# Tutorial: Refining a Nanobody Interface on PilT

The target is Twitching motility protein PilT from Pseudomonadota; the sequence shown may be one domain of it.

Target sequence: MSVVVMDASALLALLLKEPGAALVRSHLDDAAMTTVNLAEVVSYYAKQGLPRLSIEALLKPFPIEIIPVDIDLSYDAGMLRPLTLAGGLSLGDRCCLALARRMNRPALTGERRWPEIAEAAGVRVELIR

Starting nanobody, with residues numbered sequentially along the chain: QVQLVESGGGLVQAGGSLRLSCAASGYIGSIILIGWFRQAPGKEREGVAAMTSLFDYILYADSVKGRFTISRDKGKNTVYLQMDSLKPEDTATYYCAALYILGGRELKLQWGQGTQVTVSS

The structures and the outcomes below are all computed predictions of interface quality, and no experiment stands behind them.

## CDR1 and CDR2 around binder residue 57

The first candidate carried L33R/Y57F, one substitution in CDR1 and one in CDR2. It came out behind the starting design in the prediction. Neither design was given a trustworthy binding arrangement, so there are no contacts to explain the result. Chemically, L33R replaces a greasy side chain with a long, positively charged one, while Y57F removes only a hydroxyl group. The starting design remained the parent, the design on which the next candidate was built.

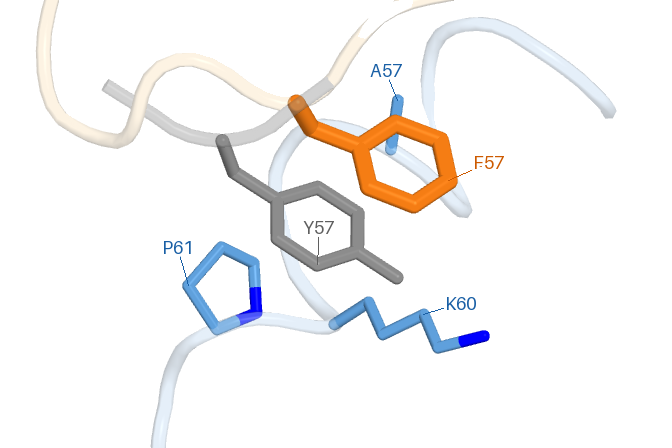
Close-up of Y57F with target residues A57, K60 and P61, showing the old side chain in gray, the new one in orange and the target in blue. Throughout, dashed lines are the polar contacts of just the one model drawn; some don't hold up in repeat predictions, and the text doesn't count them.

The next candidate paired L59T in CDR2 with L109Y in CDR3. It was predicted to be helpful and became the new parent. The model now placed the binder with some confidence: T59 rested against the target's A57, and Y109 made a slight contact with the target's S54. Threonine is smaller and more polar than leucine, which may suit a spot beside a small alanine. The two substitutions arrived together, so the gain cannot be divided between them.

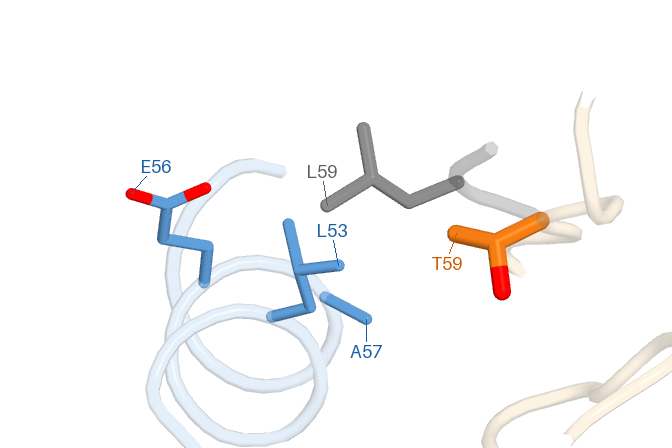
Close-up of L59T with target residues L53, E56 and A57.

## CDR3 along the target's L12–E18 and Y44–Q48 stretches

Y57K/R105F followed, and it was predicted to be strongly harmful. In the parent, the binder's Y57 lay against the target's A57, K60 and P61. R105 packed on the target's L12 and L16 and formed a salt bridge with E18, its backbone hydrogen-bonded to Y44, and its charge sat near the like-charged R129. With both substitutions in place, the model lost any dependable arrangement. One likely contributor is K57, which would bring a positive charge close to the target's K60. The parent was kept.

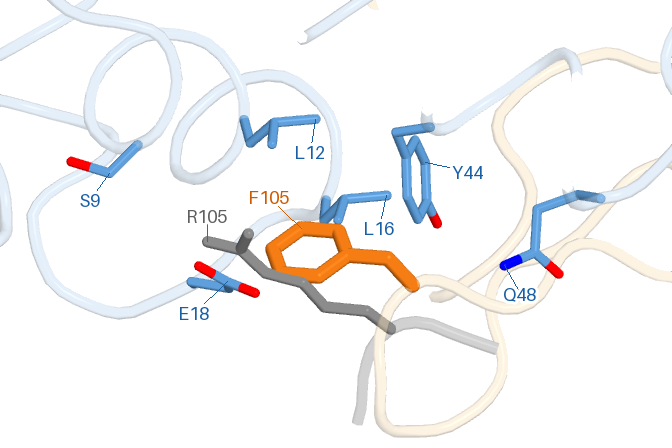
Close-up of R105F, laid onto the parent's pose, with target residues S9, L12, L16, E18, Y44 and Q48.

R105V/L107V changed two CDR3 positions, and it too underperformed the parent in silico by a wide margin. The parent's L107 packed on the target's Y44, Y45 and Q48, and its backbone hydrogen-bonded to Q48. R105 held the contacts just described. No reliable pose survived the change. Valine at 105 gives up both the reach and the charge of arginine, which may have left this part of the interface underfilled. The parent stayed as it was.

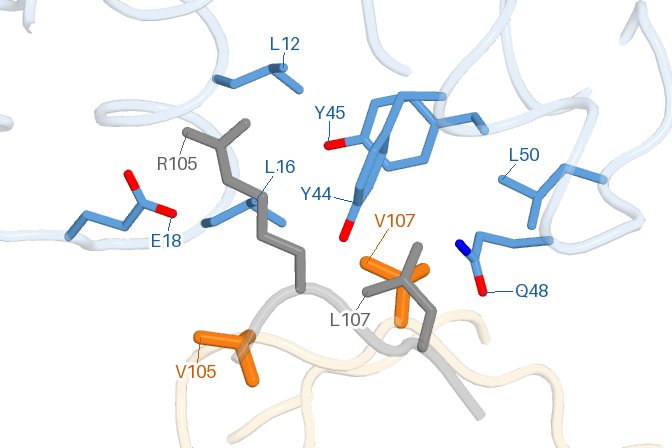
Close-up of R105V/L107V with target residues L12, L16, E18, Y44, Y45, Q48 and L50.

The next candidate, I32W/L33W/L107H, spanned CDR1 and CDR3. It was predicted to weaken binding greatly. In the parent, I32 lightly touched the target's L15, Y45 and L58, L33 packed on L58, and L107 covered Y44, Y45 and Q48. The candidate had no dependable pose. Two tryptophans are much bulkier than the residues they replaced and may not fit the space available, though the trial does not separate them from L107H. The parent was unchanged.

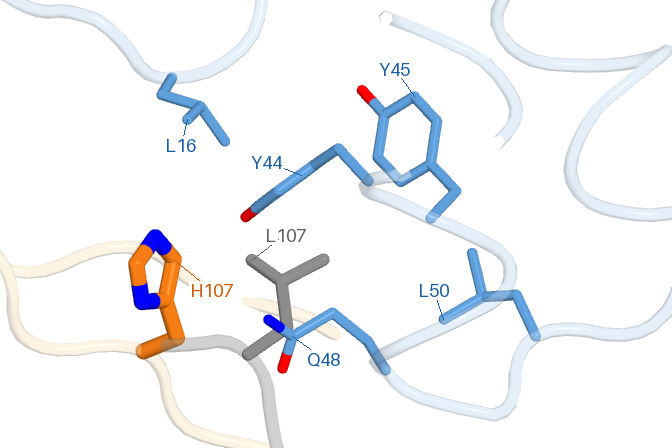
Close-up of L107H, laid onto the parent's pose, with target residues L16, Y44, Y45, Q48 and L50.

Y57F/I101L/G104E was then built on the same parent. It fell far behind in the prediction, again without a convincing pose. The parent's Y57 covered the target's A57, K60 and P61, I101 packed on L16, and G104 had no lasting contact. F57 keeps the aromatic ring and L101 stays hydrophobic, so the sharpest chemical change was G104E, which adds bulk and negative charge. That makes it a suspect, not a proven cause. The parent carried on.

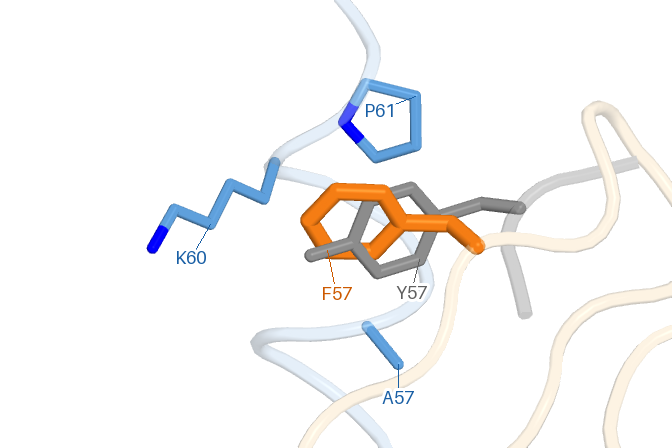
Close-up of Y57F with target residues A57, K60 and P61.

## CDR1 and CDR2 from K17 to F62

L54V/L99A/L107V trimmed three leucines, and the candidate was predicted to be harmful. This time the pose held, so the contacts can be compared. V54 still packed on the target's F62 but lost L14. A99 kept its contact with L50. V107 kept only Q48, losing Y44, Y45 and its backbone hydrogen bond. Elsewhere, the binder's I32 packed on L58, L33 on A57 and F55 on L28, while Y57 lost A57. The smaller side chains probably covered less hydrophobic surface, and the new contacts did not make up for it. The parent remained.

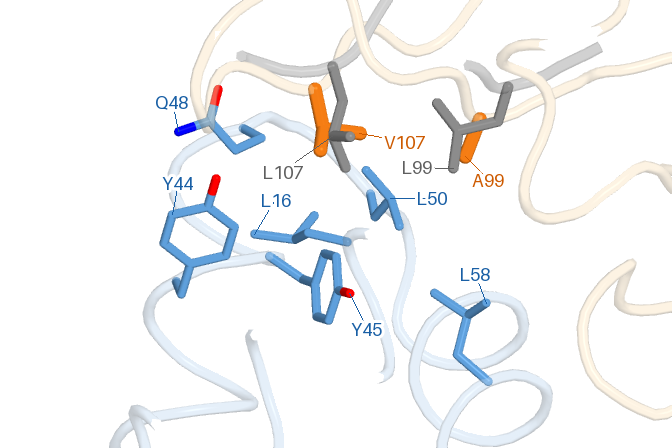
Close-up of L99A/L107V with target residues L16, Y44, Y45, Q48, L50 and L58.

L33V/S53P made two seemingly modest changes in CDR1 and CDR2, yet it was predicted to be far worse than the parent. L33 had packed on the target's L58, and S53 had only brushed K17. Neither contact could be traced in the candidate, which lacked a reliable pose. Valine is shorter than leucine and may reach L58 less well, but the contacts do not explain so large a drop. The parent was retained.

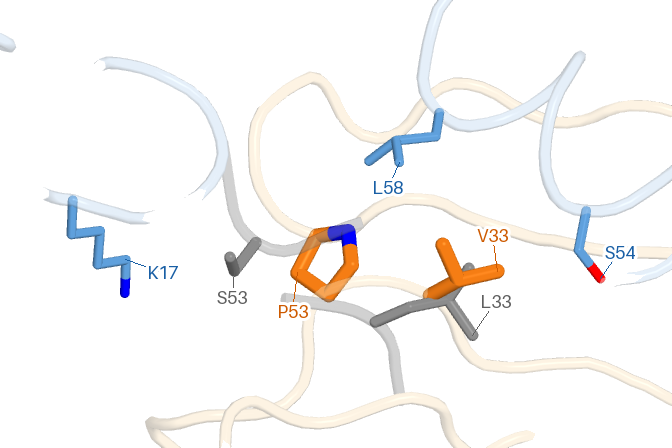
Close-up of L33V/S53P with target residues K17, S54 and L58.

I32W/L54D/F55M came next, and it lagged well behind in silico, with no dependable pose. In the parent, I32 lightly touched L15, Y45 and L58, L54 packed on L14 and F62, and F55 packed on P61 and F62. Methionine at 55 gives up the aromatic ring facing the target's proline and phenylalanine, a plausible loss, although the other two substitutions may matter as much. The parent did not change.

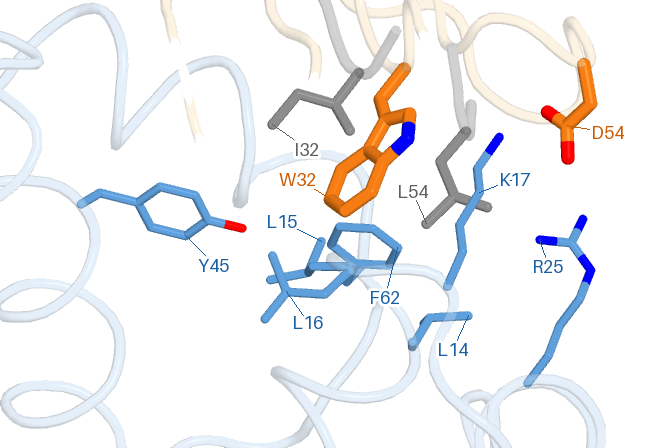
Close-up of I32W/L54D with target residues L14, L15, L16, K17, R25, Y45 and F62.

T52N/L54E altered two nearby CDR2 positions. It was predicted to strengthen binding by a large margin and became the new parent. T52 had packed on the target's A57 and L58; the side chain of N52 instead hydrogen-bonded to the backbone of A57. E54 gave up L54's packing on L14 and F62 for a salt bridge with R25. The binder's T59 also gained a side-chain hydrogen bond to the backbone of L53 and packed on E56, and I32 packed on L58. G29 lost its backbone hydrogen bond to K17. Pairing opposite charges at E54 and R25 probably helped, but the share due to N52 is unknown.

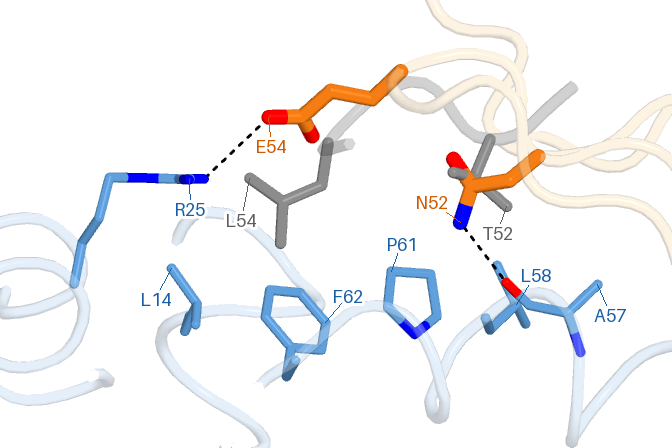
Close-up of T52N/L54E with target residues L14, R25, A57, L58, P61 and F62.

## The CDR3 tip from 101 to 108

I101P/R105F was predicted to be harmless, ranking about level with the parent, which was kept. P101 still packed on the target's L16. F105 lost the salt bridge with E18 but packed on L12, A13, L16 and E18, with its backbone hydrogen-bonded to E18 and Y44. G104 gained a backbone hydrogen bond to E18, G29 regained one to K17, and L107 packed on L16. The phenylalanine's hydrophobic contacts may have offset the lost charge pair.

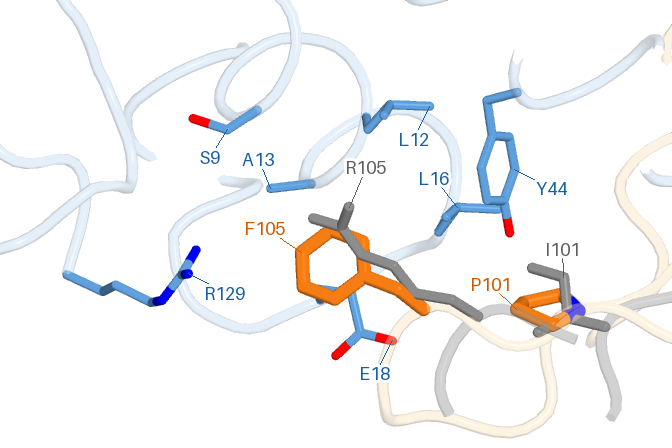
Close-up of I101P/R105F with target residues S9, L12, A13, L16, E18, Y44 and R129.

I101P/R105F/L107S repeated that pair on the same parent and added a third substitution. This candidate came out ahead in the prediction and became the new parent. L107's packing on Y44, Y45 and Q48 gave way to hydrogen bonds from the S107 side chain to Y44 and Q48, plus one from its backbone to Y44. P101 packed on L16 and K17, and F105 on A13, L16, E18 and R129. N52 added a side-chain hydrogen bond to the backbone of L58, and L99 packed on Y45 and L58, while F37 lost P51. Because the pair alone had made little difference, the gain points to L107S in this setting. Its small polar side chain seems to suit the polar groups of Y44 and Q48.

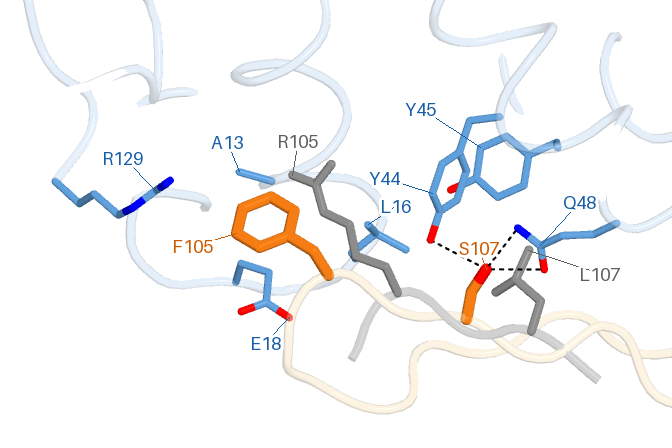
Close-up of R105F/L107S with target residues A13, L16, E18, Y44, Y45, Q48 and R129.

G104H/K108T was predicted to weaken binding. G104's backbone hydrogen bond to E18 disappeared, and H104 made no lasting contact of its own. T108 packed on Q48, which K108 had barely reached, and F37 regained P51. However, L99 lost Y45 and L58, and F105 lost A13. Histidine is much larger than glycine and may have disturbed the neighboring contacts. The parent stayed in place.

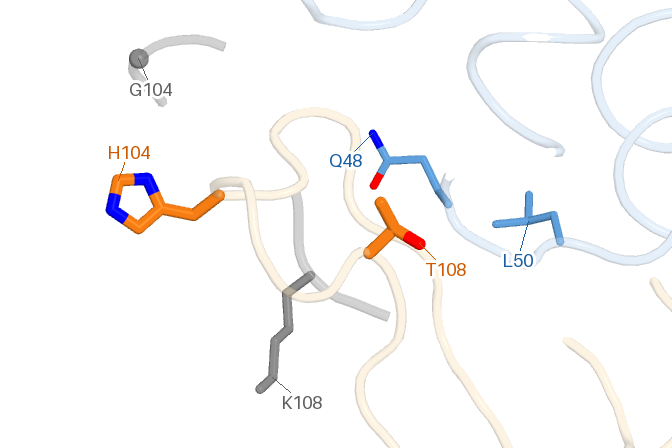
Close-up of G104H/K108T, with the parent binder laid onto the new pose, and target residues Q48 and L50.

## CDR1 and CDR2 near R25, with CDR3 residue 105

I32R/F105M ranked about even with the parent, so the parent was kept. I32's packing on L58 was replaced by side-chain hydrogen bonds from R32 to the backbone of L14 and L15, with packing on L15 and K17, but R32 also sat near the like-charged R25. M105 packed on L12, A13, L16 and E18 and kept the backbone hydrogen bonds to E18 and Y44. S107 lost its side-chain hydrogen bond to Y44. Methionine, like phenylalanine, is large and nonpolar, which may be why 105 tolerated the exchange.

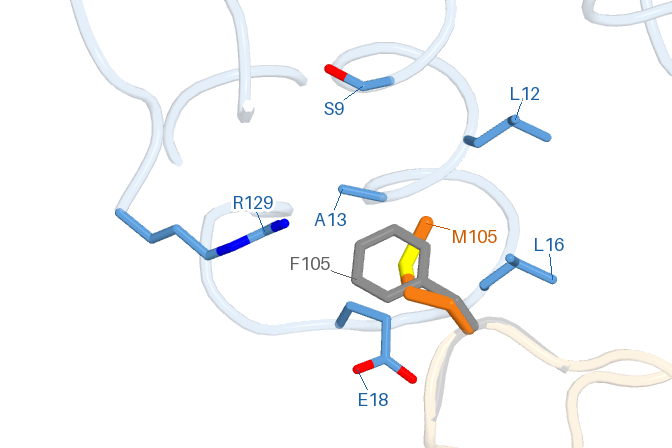
Close-up of F105M with target residues S9, L12, A13, L16, E18 and R129.

E54M/Y57L was predicted to be strongly harmful. M54 packed on L14 and F62 but lost the salt bridge with R25, as an uncharged side chain must. L57 kept P61 but lost A57 and K60. Around them, A50 lost S54, and T59 lost both its hydrogen bond to the backbone of L53 and its packing there. F37 gained P51 and Y109 a hydrogen bond to S54, evidently too little to compensate. The parent was not replaced.

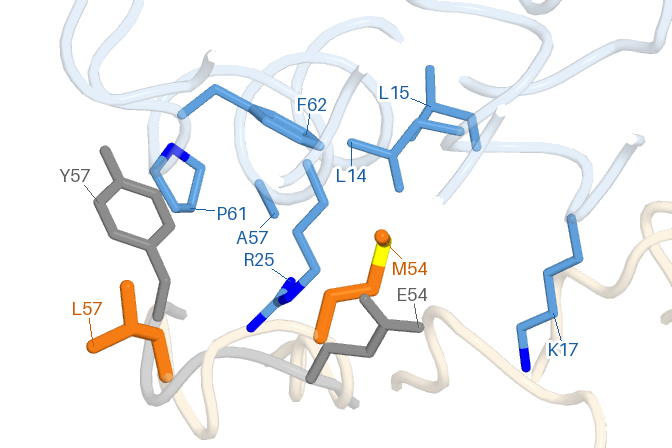
Close-up of E54M/Y57L with target residues L14, L15, K17, R25, A57, P61 and F62.

## The whole interface

The best design overall was the I101P/R105F/L107S candidate, which also carries L59T/L109Y and T52N/L54E. It is predicted to be far better than the starting design, with a confident modelled interface.

Final nanobody: QVQLVESGGGLVQAGGSLRLSCAASGYIGSIILIGWFRQAPGKEREGVAAMNSEFDYITYADSVKGRFTISRDKGKNTVYLQMDSLKPEDTATYYCAALYPLGGFESKYQWGQGTQVTVSS

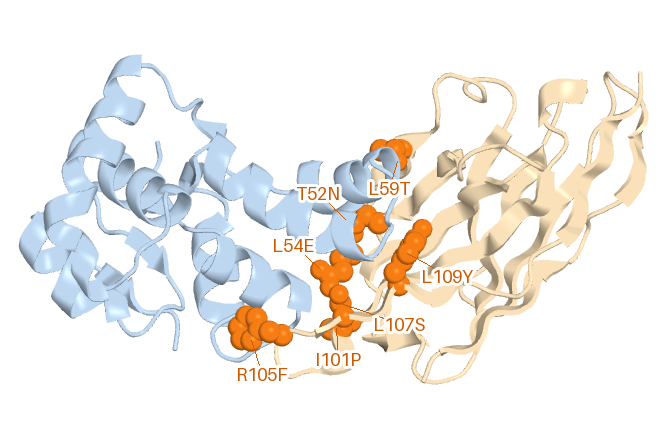
The whole final complex, with the target in pale blue, the binder in pale orange and the side chains that differ from the start as orange spheres.

## What this target wants from a binder

The predictions favor a CDR2 that combines polar and aromatic contacts. Glutamate at 54 pairs with the target's R25; valine, aspartate and methionine there all appeared in losing combinations. Asparagine at 52 and threonine at 59 can hydrogen-bond to the target's backbone around L53–L58. Tyrosine at 57 covers A57, K60 and P61, and no candidate that replaced it came out ahead. Phenylalanine at 55 suits P61 and F62.

In CDR1, leucine at 33 is the safest choice beside S54, A57 and L58: arginine, valine and tryptophan all appeared in candidates that fell behind. Position 32 is looser, since arginine was tolerated alongside F105M, but both candidates with tryptophan there did poorly.

In CDR3, position 105 favors a large side chain against L16 and its neighbors. Phenylalanine, methionine and arginine could all serve, whereas valine appeared only in a poor combination. Serine at 107 suits Y44 and Q48 and has the clearest individual support. Proline is tolerated at 101, leucine at 99 packs on Y45, L50 and L58, and tyrosine at 109 covers G49, L50 and P51. Glycine at 104 is best left small.

The main things to avoid are added positive charge near K60, trimmed side chains where the target offers hydrophobic surface, and added bulk where the binder fits closely. Most of these substitutions were made in combination, so such cautions are leads, not settled rules.